Scientist: The target is a NERD domain-containing protein from Roseburia intestinalis: MTKEAIEKLPEVMQSMTATLKHCSKDDASSDYMTESRLLAVNFDRFSKYYCQVVKIAQQPKTNDALYCTEDGKWYFVEFKNGSIKKDEIYWKIYDSLIMLIEAGMIPDYQFSRENISYILVYNKEKIMQEKQIKVNSAKNQIHRHIEQKQEKLFCLFELEKLQGYILDETNTYTKEQFEQLFVKKFEKLEGTDRK

The starting binder is a nanobody, numbered sequentially along its chain: QVQLQESGGGLVQAGGSLRLSCAASGTLSGIFLMGWYRQAPGKERELVAGILNGVRLKYADSVKSRFTISRDNAKNTVYLQMNSLKPEDTAVYYCAAIRLGNELIAYWGQGTQVTVSS

Computed backbone of the complex, before any changes:
Amino acid sequence: MTKEAIEKLPEVMQSMTATLKHCSKDDASSDYMTESRLLAVNFDRFSKYYCQVVKIAQQPKTNDALYCTEDGKWYFVEFKNGSIKKDEIYWKIYDSLIMLIEAGMIPDYQFSRENISYILVYNKEKIMQEKQIKVNSAKNQIHRHIEQKQEKLFCLFELEKLQGYILDETNTYTKEQFEQLFVKKFEKLEGTDRK
Amino acid sequence: QVQLQESGGGLVQAGGSLRLSCAASGTLSGIFLMGWYRQAPGKERELVAGILNGVRLKYADSVKSRFTISRDNAKNTVYLQMNSLKPEDTAVYYCAAIRLGNELIAYWGQGTQVTVSS
Repeated sequence: MTKEAIEKLPEVMQSMTATLKHCSKDDASSDYMTESRLLAVNFDRFSKYYCQVVKIAQQPKTNDALYCTEDGKWYFVEFKNGSIKKDEIYWKIYDSLIMLIEAGMIPDYQFSRENISYILVYNKEKIMQEKQIKVNSAKNQIHRHIEQKQEKLFCLFELEKLQGYILDETNTYTKEQFEQLFVKKFEKLEGTDRK
Repeated sequence: QVQLQESGGGLVQAGGSLRLSCAASGTLSGIFLMGWYRQAPGKERELVAGILNGVRLKYADSVKSRFTISRDNAKNTVYLQMNSLKPEDTAVYYCAAIRLGNELIAYWGQGTQVTVSS
């Protein structure tokens, strides 16, 4: 996020930024899903404070990061370095939206439908090394996509069904696709591209 | 750097009403929640009603439909209208302003006693 984009956020979020690298850390392996220094809102930090203020028993399950552009486009970014569960992915999207509305950060689902996109970043190599194949697993979906020789970008877990419903765009990227389609794009637009 | 002054507490019979007021002064930018908490003897302080991010109203389930929070932006004053009061509403009521940032910072009024007799 640029300074201009940060200034357009709700004021409480402007001090909760971290690098995408920091937000992408897999605690289990201590690996990072990206090396990007782009600033994003740390959703876990906001969710923790929100829970303390309103005194709810369970912290909302939120996405890892919120990235905002100067023109008011928001991106939920989720990093998964291992196995991916469909129910967890959907739960985090719903909790992120519910919390933002309940906290007064966005007015409603019309805002999210028009202005908030979702990106799931996954580690294809680790998924393809899984020994167990389940019908609805990410591994099985990736295999079917390859076998069908589809040229369009692939979307896991039918997440495209949320487009035009509660989100603007939904994408699932490998780490390499995320680097090319998101990180390099916004580093260039911000004038912070790594040279 | 935020000062809060409460008024309007007291003793009331069950079924009665009270209106609490909280005048805020100082640096009010960046306040996430402006509202009311209460603490009964031997219990933890709980959120009663709040205005989140200046726009969203939130109520505890136990006071929903009976209590109304409102704000006068010109006076930087928050009101709690308490109707159909019950003995279990007996507590010290605190006005609160909460800023979120690198840390959570809560500003409290001194509290006003509300006592509901049966």

How does it sit?

Colleague: It covers a largely helical, nonpolar patch. Binder F32 in CDR1 lies against target V12, Y50, V53, A103 and M105. CDR2 meets the target stretch from I101 to M105, and CDR3 runs along the helix bearing R45 and Y49. From the framework, Y37 hydrogen-bonds to the backbone of target V53, and L47 rests on target V54. All structures and effects here come from comparing computed models of the interface, not from measurement.

Scientist: Is the variant with S29Y and L52K a gain or a loss for binding?

Colleague: Seemingly a large predicted loss against the start, our reference. Binder S29 in CDR1 only grazes target E11, while L52 in CDR2 rests on target A103. The variant has no reliable placement. A charge on that nonpolar contact may be costly, but the tyrosine could also contribute.

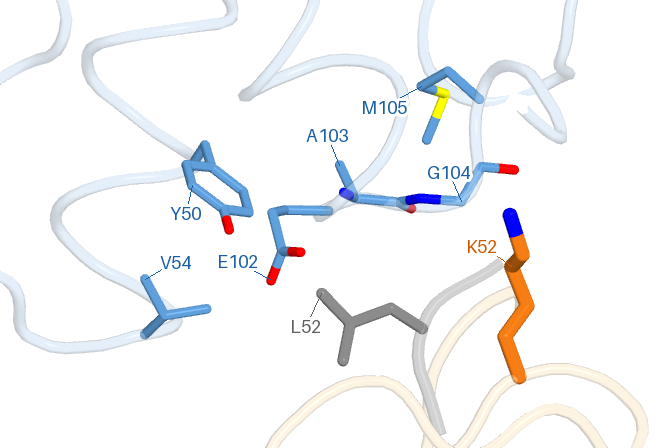
L52K overlaid on the earlier pose near target V54, E102 and A103, with the old side chain gray, the new one orange and target residues blue. Each close-up shows one of several predicted models, with close polar atoms joined by dashes; some don't hold up in repeat predictions, and the text doesn't count them.

Scientist: Is L100D worth pursuing for binding?

Colleague: No, it is predicted to bind far worse. Binder L100 in CDR3 nestles against target M16, F46 and Y49, and with aspartate the complex becomes uncertain. Presumably a carboxylate gives up water there and gets little in return.

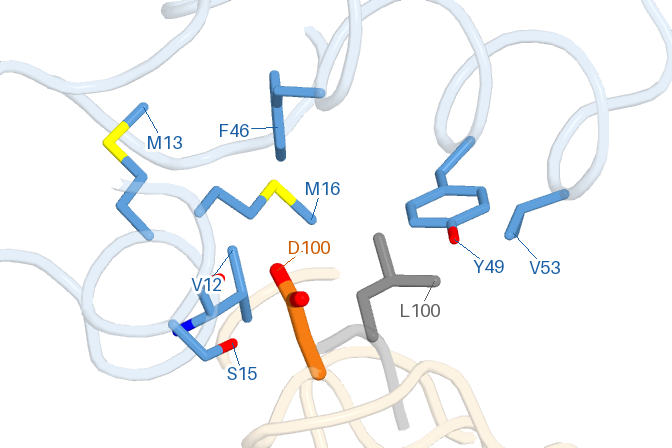
L100D overlaid on the earlier pose, with target M16, F46 and Y49.

Scientist: Compare L52F with the reference: which binds more tightly?

Colleague: The reference does, by a wide predicted margin. Phenylalanine keeps this CDR2 position nonpolar, yet leucine's contact with target A103 gives way to no dependable arrangement. I infer that shape matters too, and that a rigid ring fits poorly.

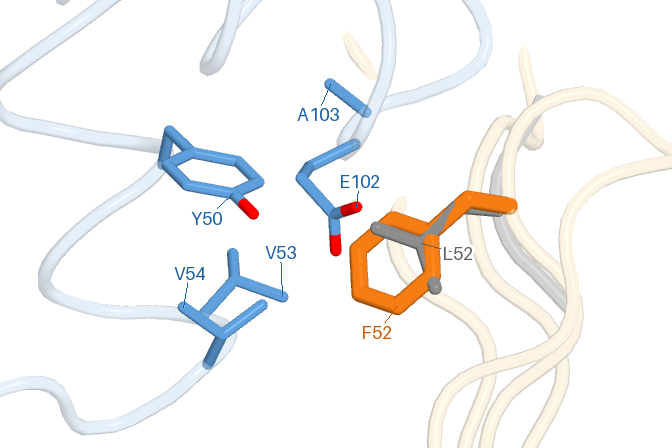
L52F overlaid on the earlier pose, near target Y50, V54 and A103.

Scientist: After F32M, does the binder attach better than before?

Colleague: No, it is expected to attach much less well. The ring of binder F32 bridges target V12, Y50, V53, A103 and M105, whereas the methionine variant finds no convincing position. A flexible, unbranched chain may brace that patch poorly.

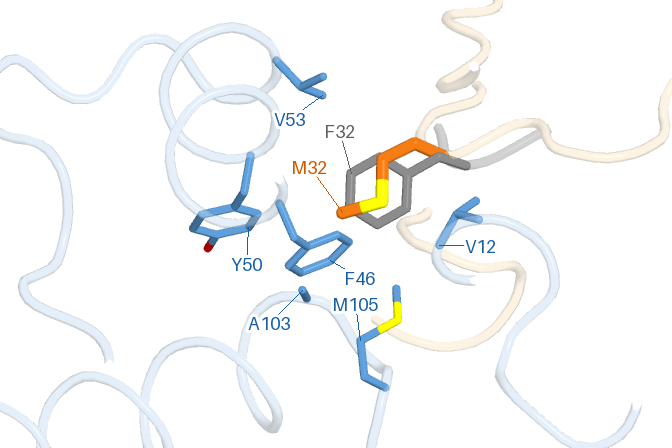
F32M with target V12, Y50, V53, A103 and M105.

Scientist: Does G101S favour binding or disfavour it?

Colleague: Neither, the prediction suggests, so the reference stays. Binder G101 in CDR3 skims target S15, M16, R45 and Y49. Serine gains a hydrogen bond from its backbone to R45, but an extra bond need not help, perhaps because it merely replaces one to water.

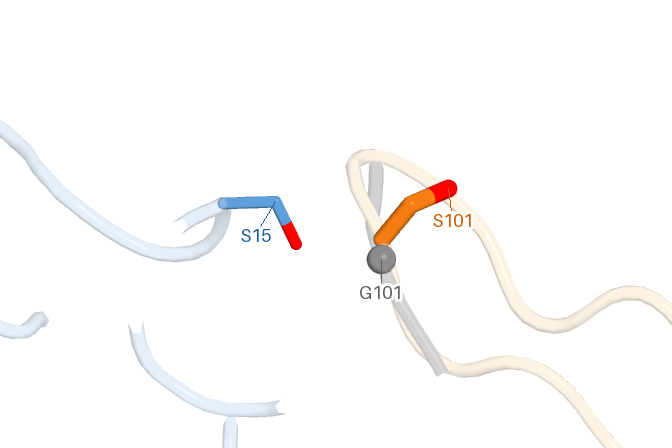
G101S beside target S15.

Scientist: If we make L52M and I98Y, do we lose affinity?

Colleague: Yes, predicted affinity falls sharply. In the reference, binder L52 touches target A103, and I98 in CDR3 touches target V53. The variant cannot be placed with any certainty. Either the longer methionine or the bulkier tyrosine might upset those contacts.

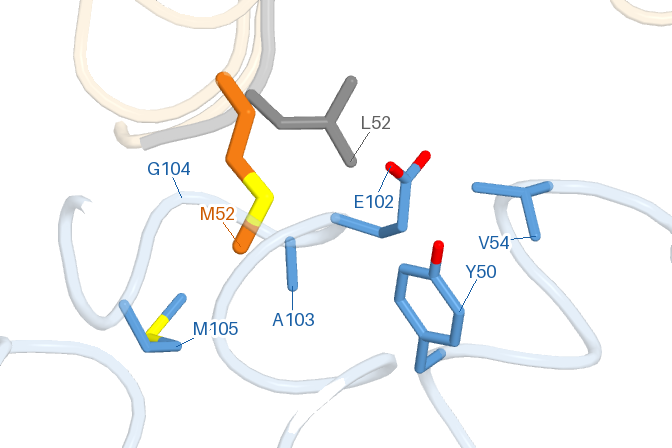
L52M overlaid on the earlier pose, near target Y50, V54 and A103.

Scientist: Are S29G and L104E together a gain or a loss?

Colleague: A large loss, as modelled, with no trustworthy complex. Binder S29 has little contact to give up, though glycine could loosen CDR1. Binder L104 in CDR3 leans on target Y49 and Q52, where glutamate would replace a greasy surface with a charge. The two effects cannot be separated.

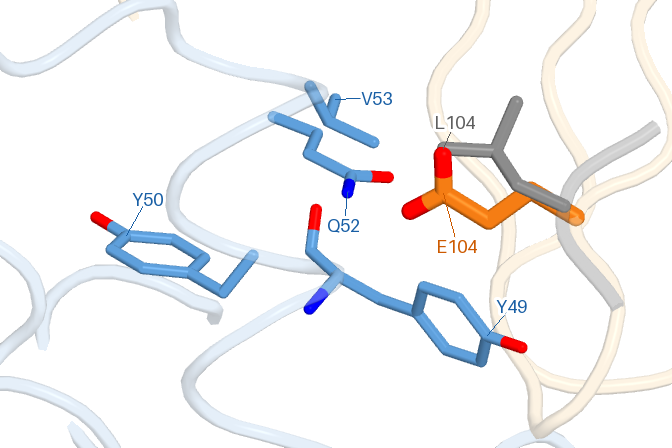
L104E overlaid on the earlier pose, with target Y49, Q52 and V53.

Scientist: Is L52R worth pursuing?

Colleague: No, its predicted binding is far worse, and its position on the target is unresolved. Arginine is long and charged where leucine rests on target A103. Taken with the phenylalanine result, this suggests a snug site suited to a compact, nonpolar side chain.

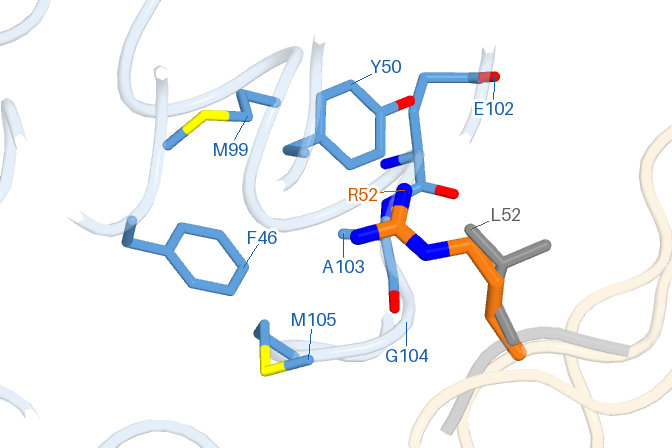
L52R overlaid on the earlier pose, among target F46, Y50, E102 and A103.

Scientist: Which binds more tightly, the reference or a variant with F32L, K58R and N102D?

Colleague: The variant, by prediction, and it becomes the reference. Binder L32 keeps only target V12 and V53 from the ring's contacts. In CDR2, R58 stays against target V54 but trades lysine's salt bridge with target E102 for a hydrogen bond to target Y50. In CDR3, N102 hydrogen-bonds to target R45 and Y49, and D102 holds both through its backbone. Binder L52 also gains target V54, while L100 loses target M16.

Scientist: Which edit accounts for that?

Colleague: None is isolated. Aspartate may suit the nearby positive charge of target R45. Position 32 evidently can do without a ring, and branched leucine may sit more firmly than methionine.

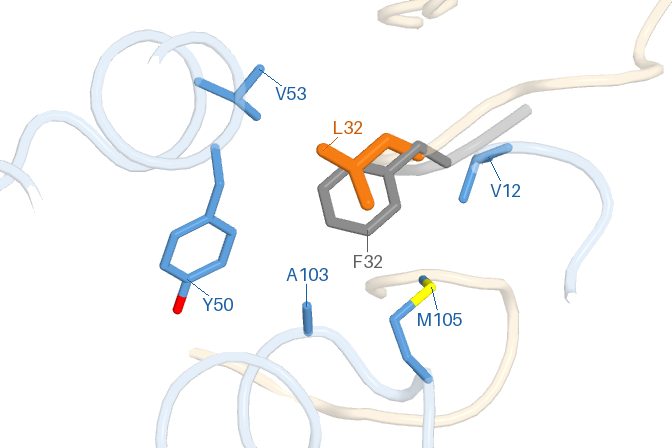
F32L with target V12, Y50, V53, A103 and M105.

Scientist: After M34E and L100V, does the binder attach better?

Colleague: Yes, it is predicted to attach better, and both edits join the reference. Binder position 34 in CDR1 has no lasting target contact before or after. Binder L100 lies on target F46 and Y49, whereas V100 meets V12, M16 and Y49. Binder L32 picks up target F46, D102 forms a salt bridge with target R45, and L104 loses target V53. Valine, smaller but still nonpolar, may let its neighbours settle, though an indirect effect of E34 is possible.

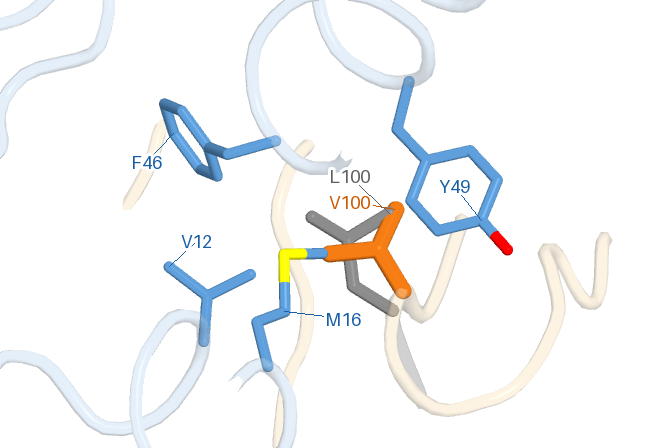
L100V with target V12, M16, F46 and Y49.

Scientist: Does E103Y favour binding or disfavour it?

Colleague: It disfavours predicted binding, so the reference stands. Either residue at this CDR3 position only brushes target R45 and Y49. Binder L104 regains target V53, but D102 loses its salt bridge with R45. Removing a negative charge near that arginine, or shifting the loop, may explain the decline.

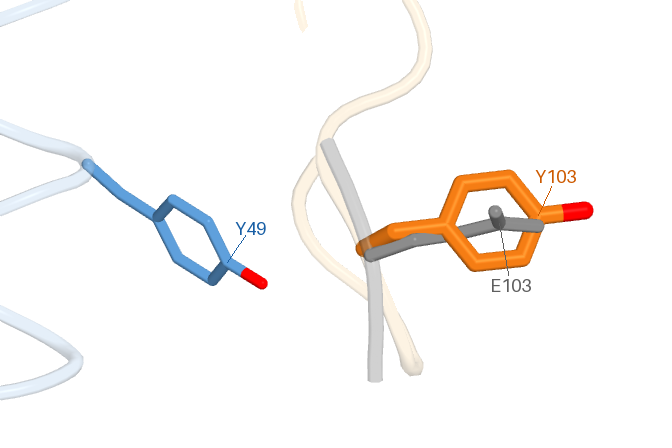
E103Y beside target Y49.

Scientist: If we make G30L and N53E, do we lose affinity?

Colleague: Yes, computed affinity drops steeply, and no credible complex emerges. The backbone of binder G30 in CDR1 hydrogen-bonds to target E11. Binder N53 in CDR2 bonds to the backbone of target G104 and lies against G104 and M105. Leucine might restrict a turn that glycine allows, and glutamate lacks asparagine's hydrogen-bond donor. Either could be responsible.

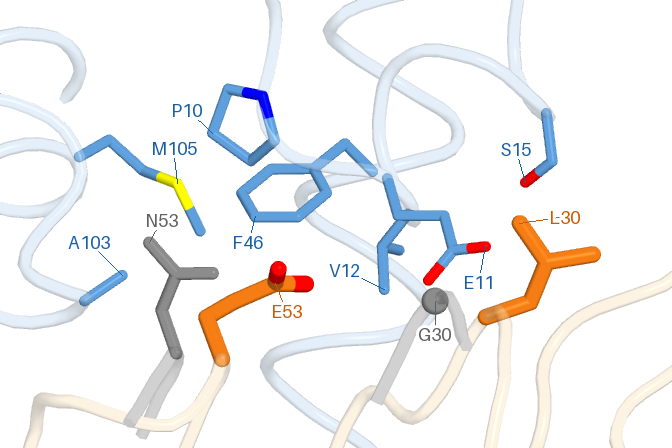
N53E and G30L, with target E11, V12, A103 and M105.

Scientist: Is the variant with S29Y, L33T and R58L a gain or a loss?

Colleague: Seemingly a heavy loss in predicted binding, with the docking left in doubt. Binder S29 is only marginally near target E11, but L33 in CDR1 covers target V53, and R58 engages target Y50 and V54. Threonine offers less nonpolar surface, and a leucine side chain cannot hydrogen-bond to Y50. No single edit can be blamed.

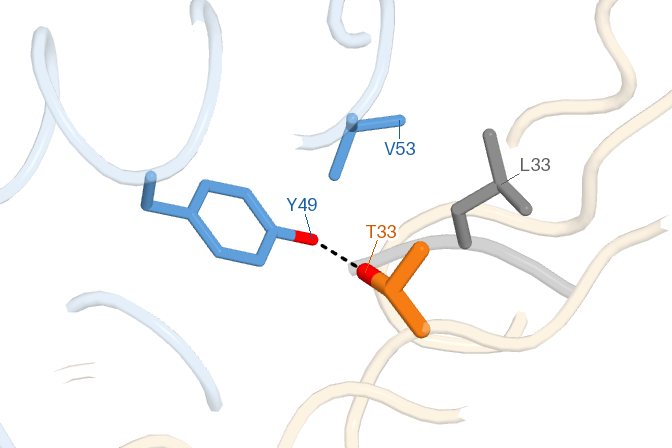
L33T with target Y49 and V53.

Scientist: Is I31F worth pursuing?

Colleague: Yes, it is predicted to bind better, and it becomes the reference. Like isoleucine, phenylalanine at this CDR1 position hardly reaches target V12, so its own contacts do not explain the gain. However, binder S29 now hydrogen-bonds to target E11, and L32 takes up target V12 as V100 releases it. The ring may act by reshaping the loop.

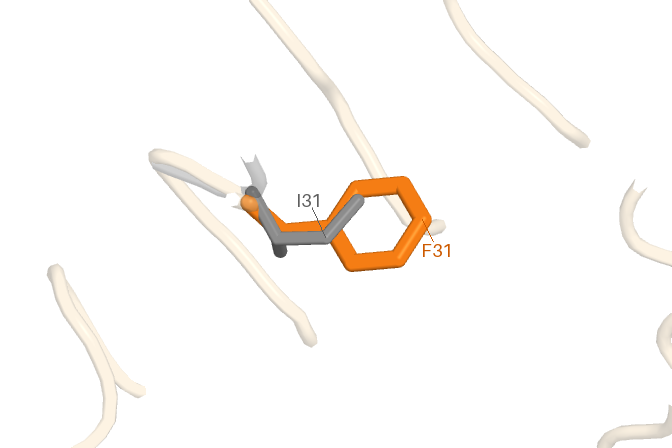
I31F, with no target residue close enough to be drawn.

Scientist: Which binds more tightly, the reference or a variant with S29L, L32I and L52N?

Colleague: The reference, by far, in the prediction; the variant has no settled binding mode. Leucine cannot make binder S29's side-chain hydrogen bond to target E11. Isoleucine branches differently from binder L32, which fits against target V12, F46 and V53. Asparagine puts a polar group where binder L52 meets target V54 and A103. Any of these could contribute.

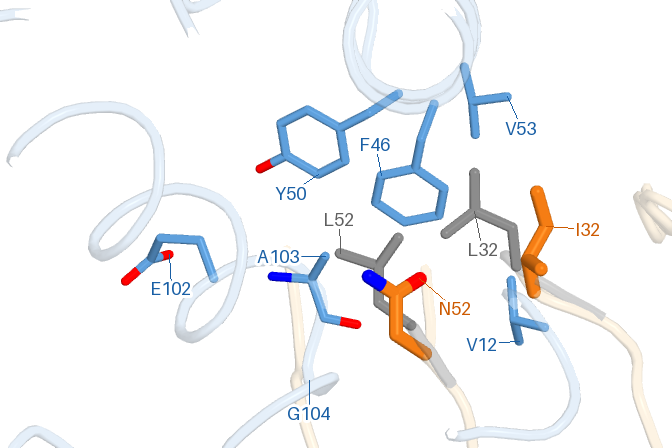
L32I and L52N overlaid on the earlier pose, with target V12, F46, V53 and A103.

Scientist: Which design is best overall?

Colleague: The one carrying I31F, F32L, M34E, K58R, L100V and N102D. It has a confidently modelled interface and is predicted to bind far better than the start.

Its sequence is: QVQLQESGGGLVQAGGSLRLSCAASGTLSGFLLEGWYRQAPGKERELVAGILNGVRLRYADSVKSRFTISRDNAKNTVYLQMNSLKPEDTAVYYCAAIRVGDELIAYWGQGTQVTVSS

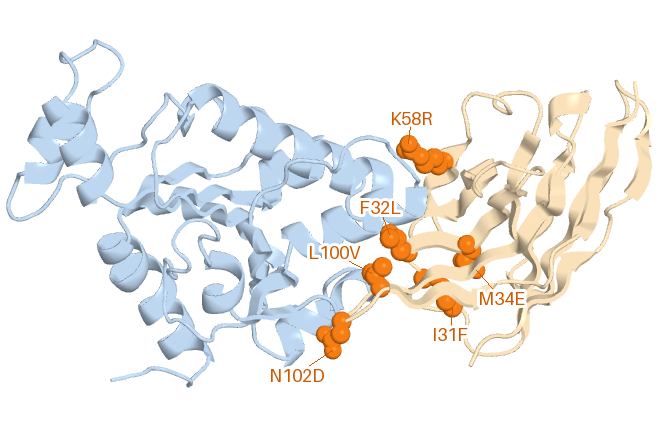
The final complex, with the target pale blue, the binder pale orange and side chains that differ from the start as orange spheres.

Scientist: What does this target want from a binder?

Colleague: The predictions favour well-fitted aliphatic side chains at the centre. Binder L32, L33 and I98 surround target V53, L47 and L52 cover target V54, with L52 also on A103, and V100 and L104 flank target Y49.

Around these, they favour polar partners: binder S29 for target E11, Y37 and N53 for the backbones of target V53 and G104, and R56 for a salt bridge with target E102. Acidic residues at binder 102 and 103 seem to suit the area near target R45, although D102's salt bridge is not retained in the final model. Phenylalanine at binder 31 appears to help indirectly.

They argue against aspartate at binder 100, methionine at 32 and tyrosine at 103. They also favour leaving L52 alone: phenylalanine and arginine each cost heavily there, as does every combination that replaces it.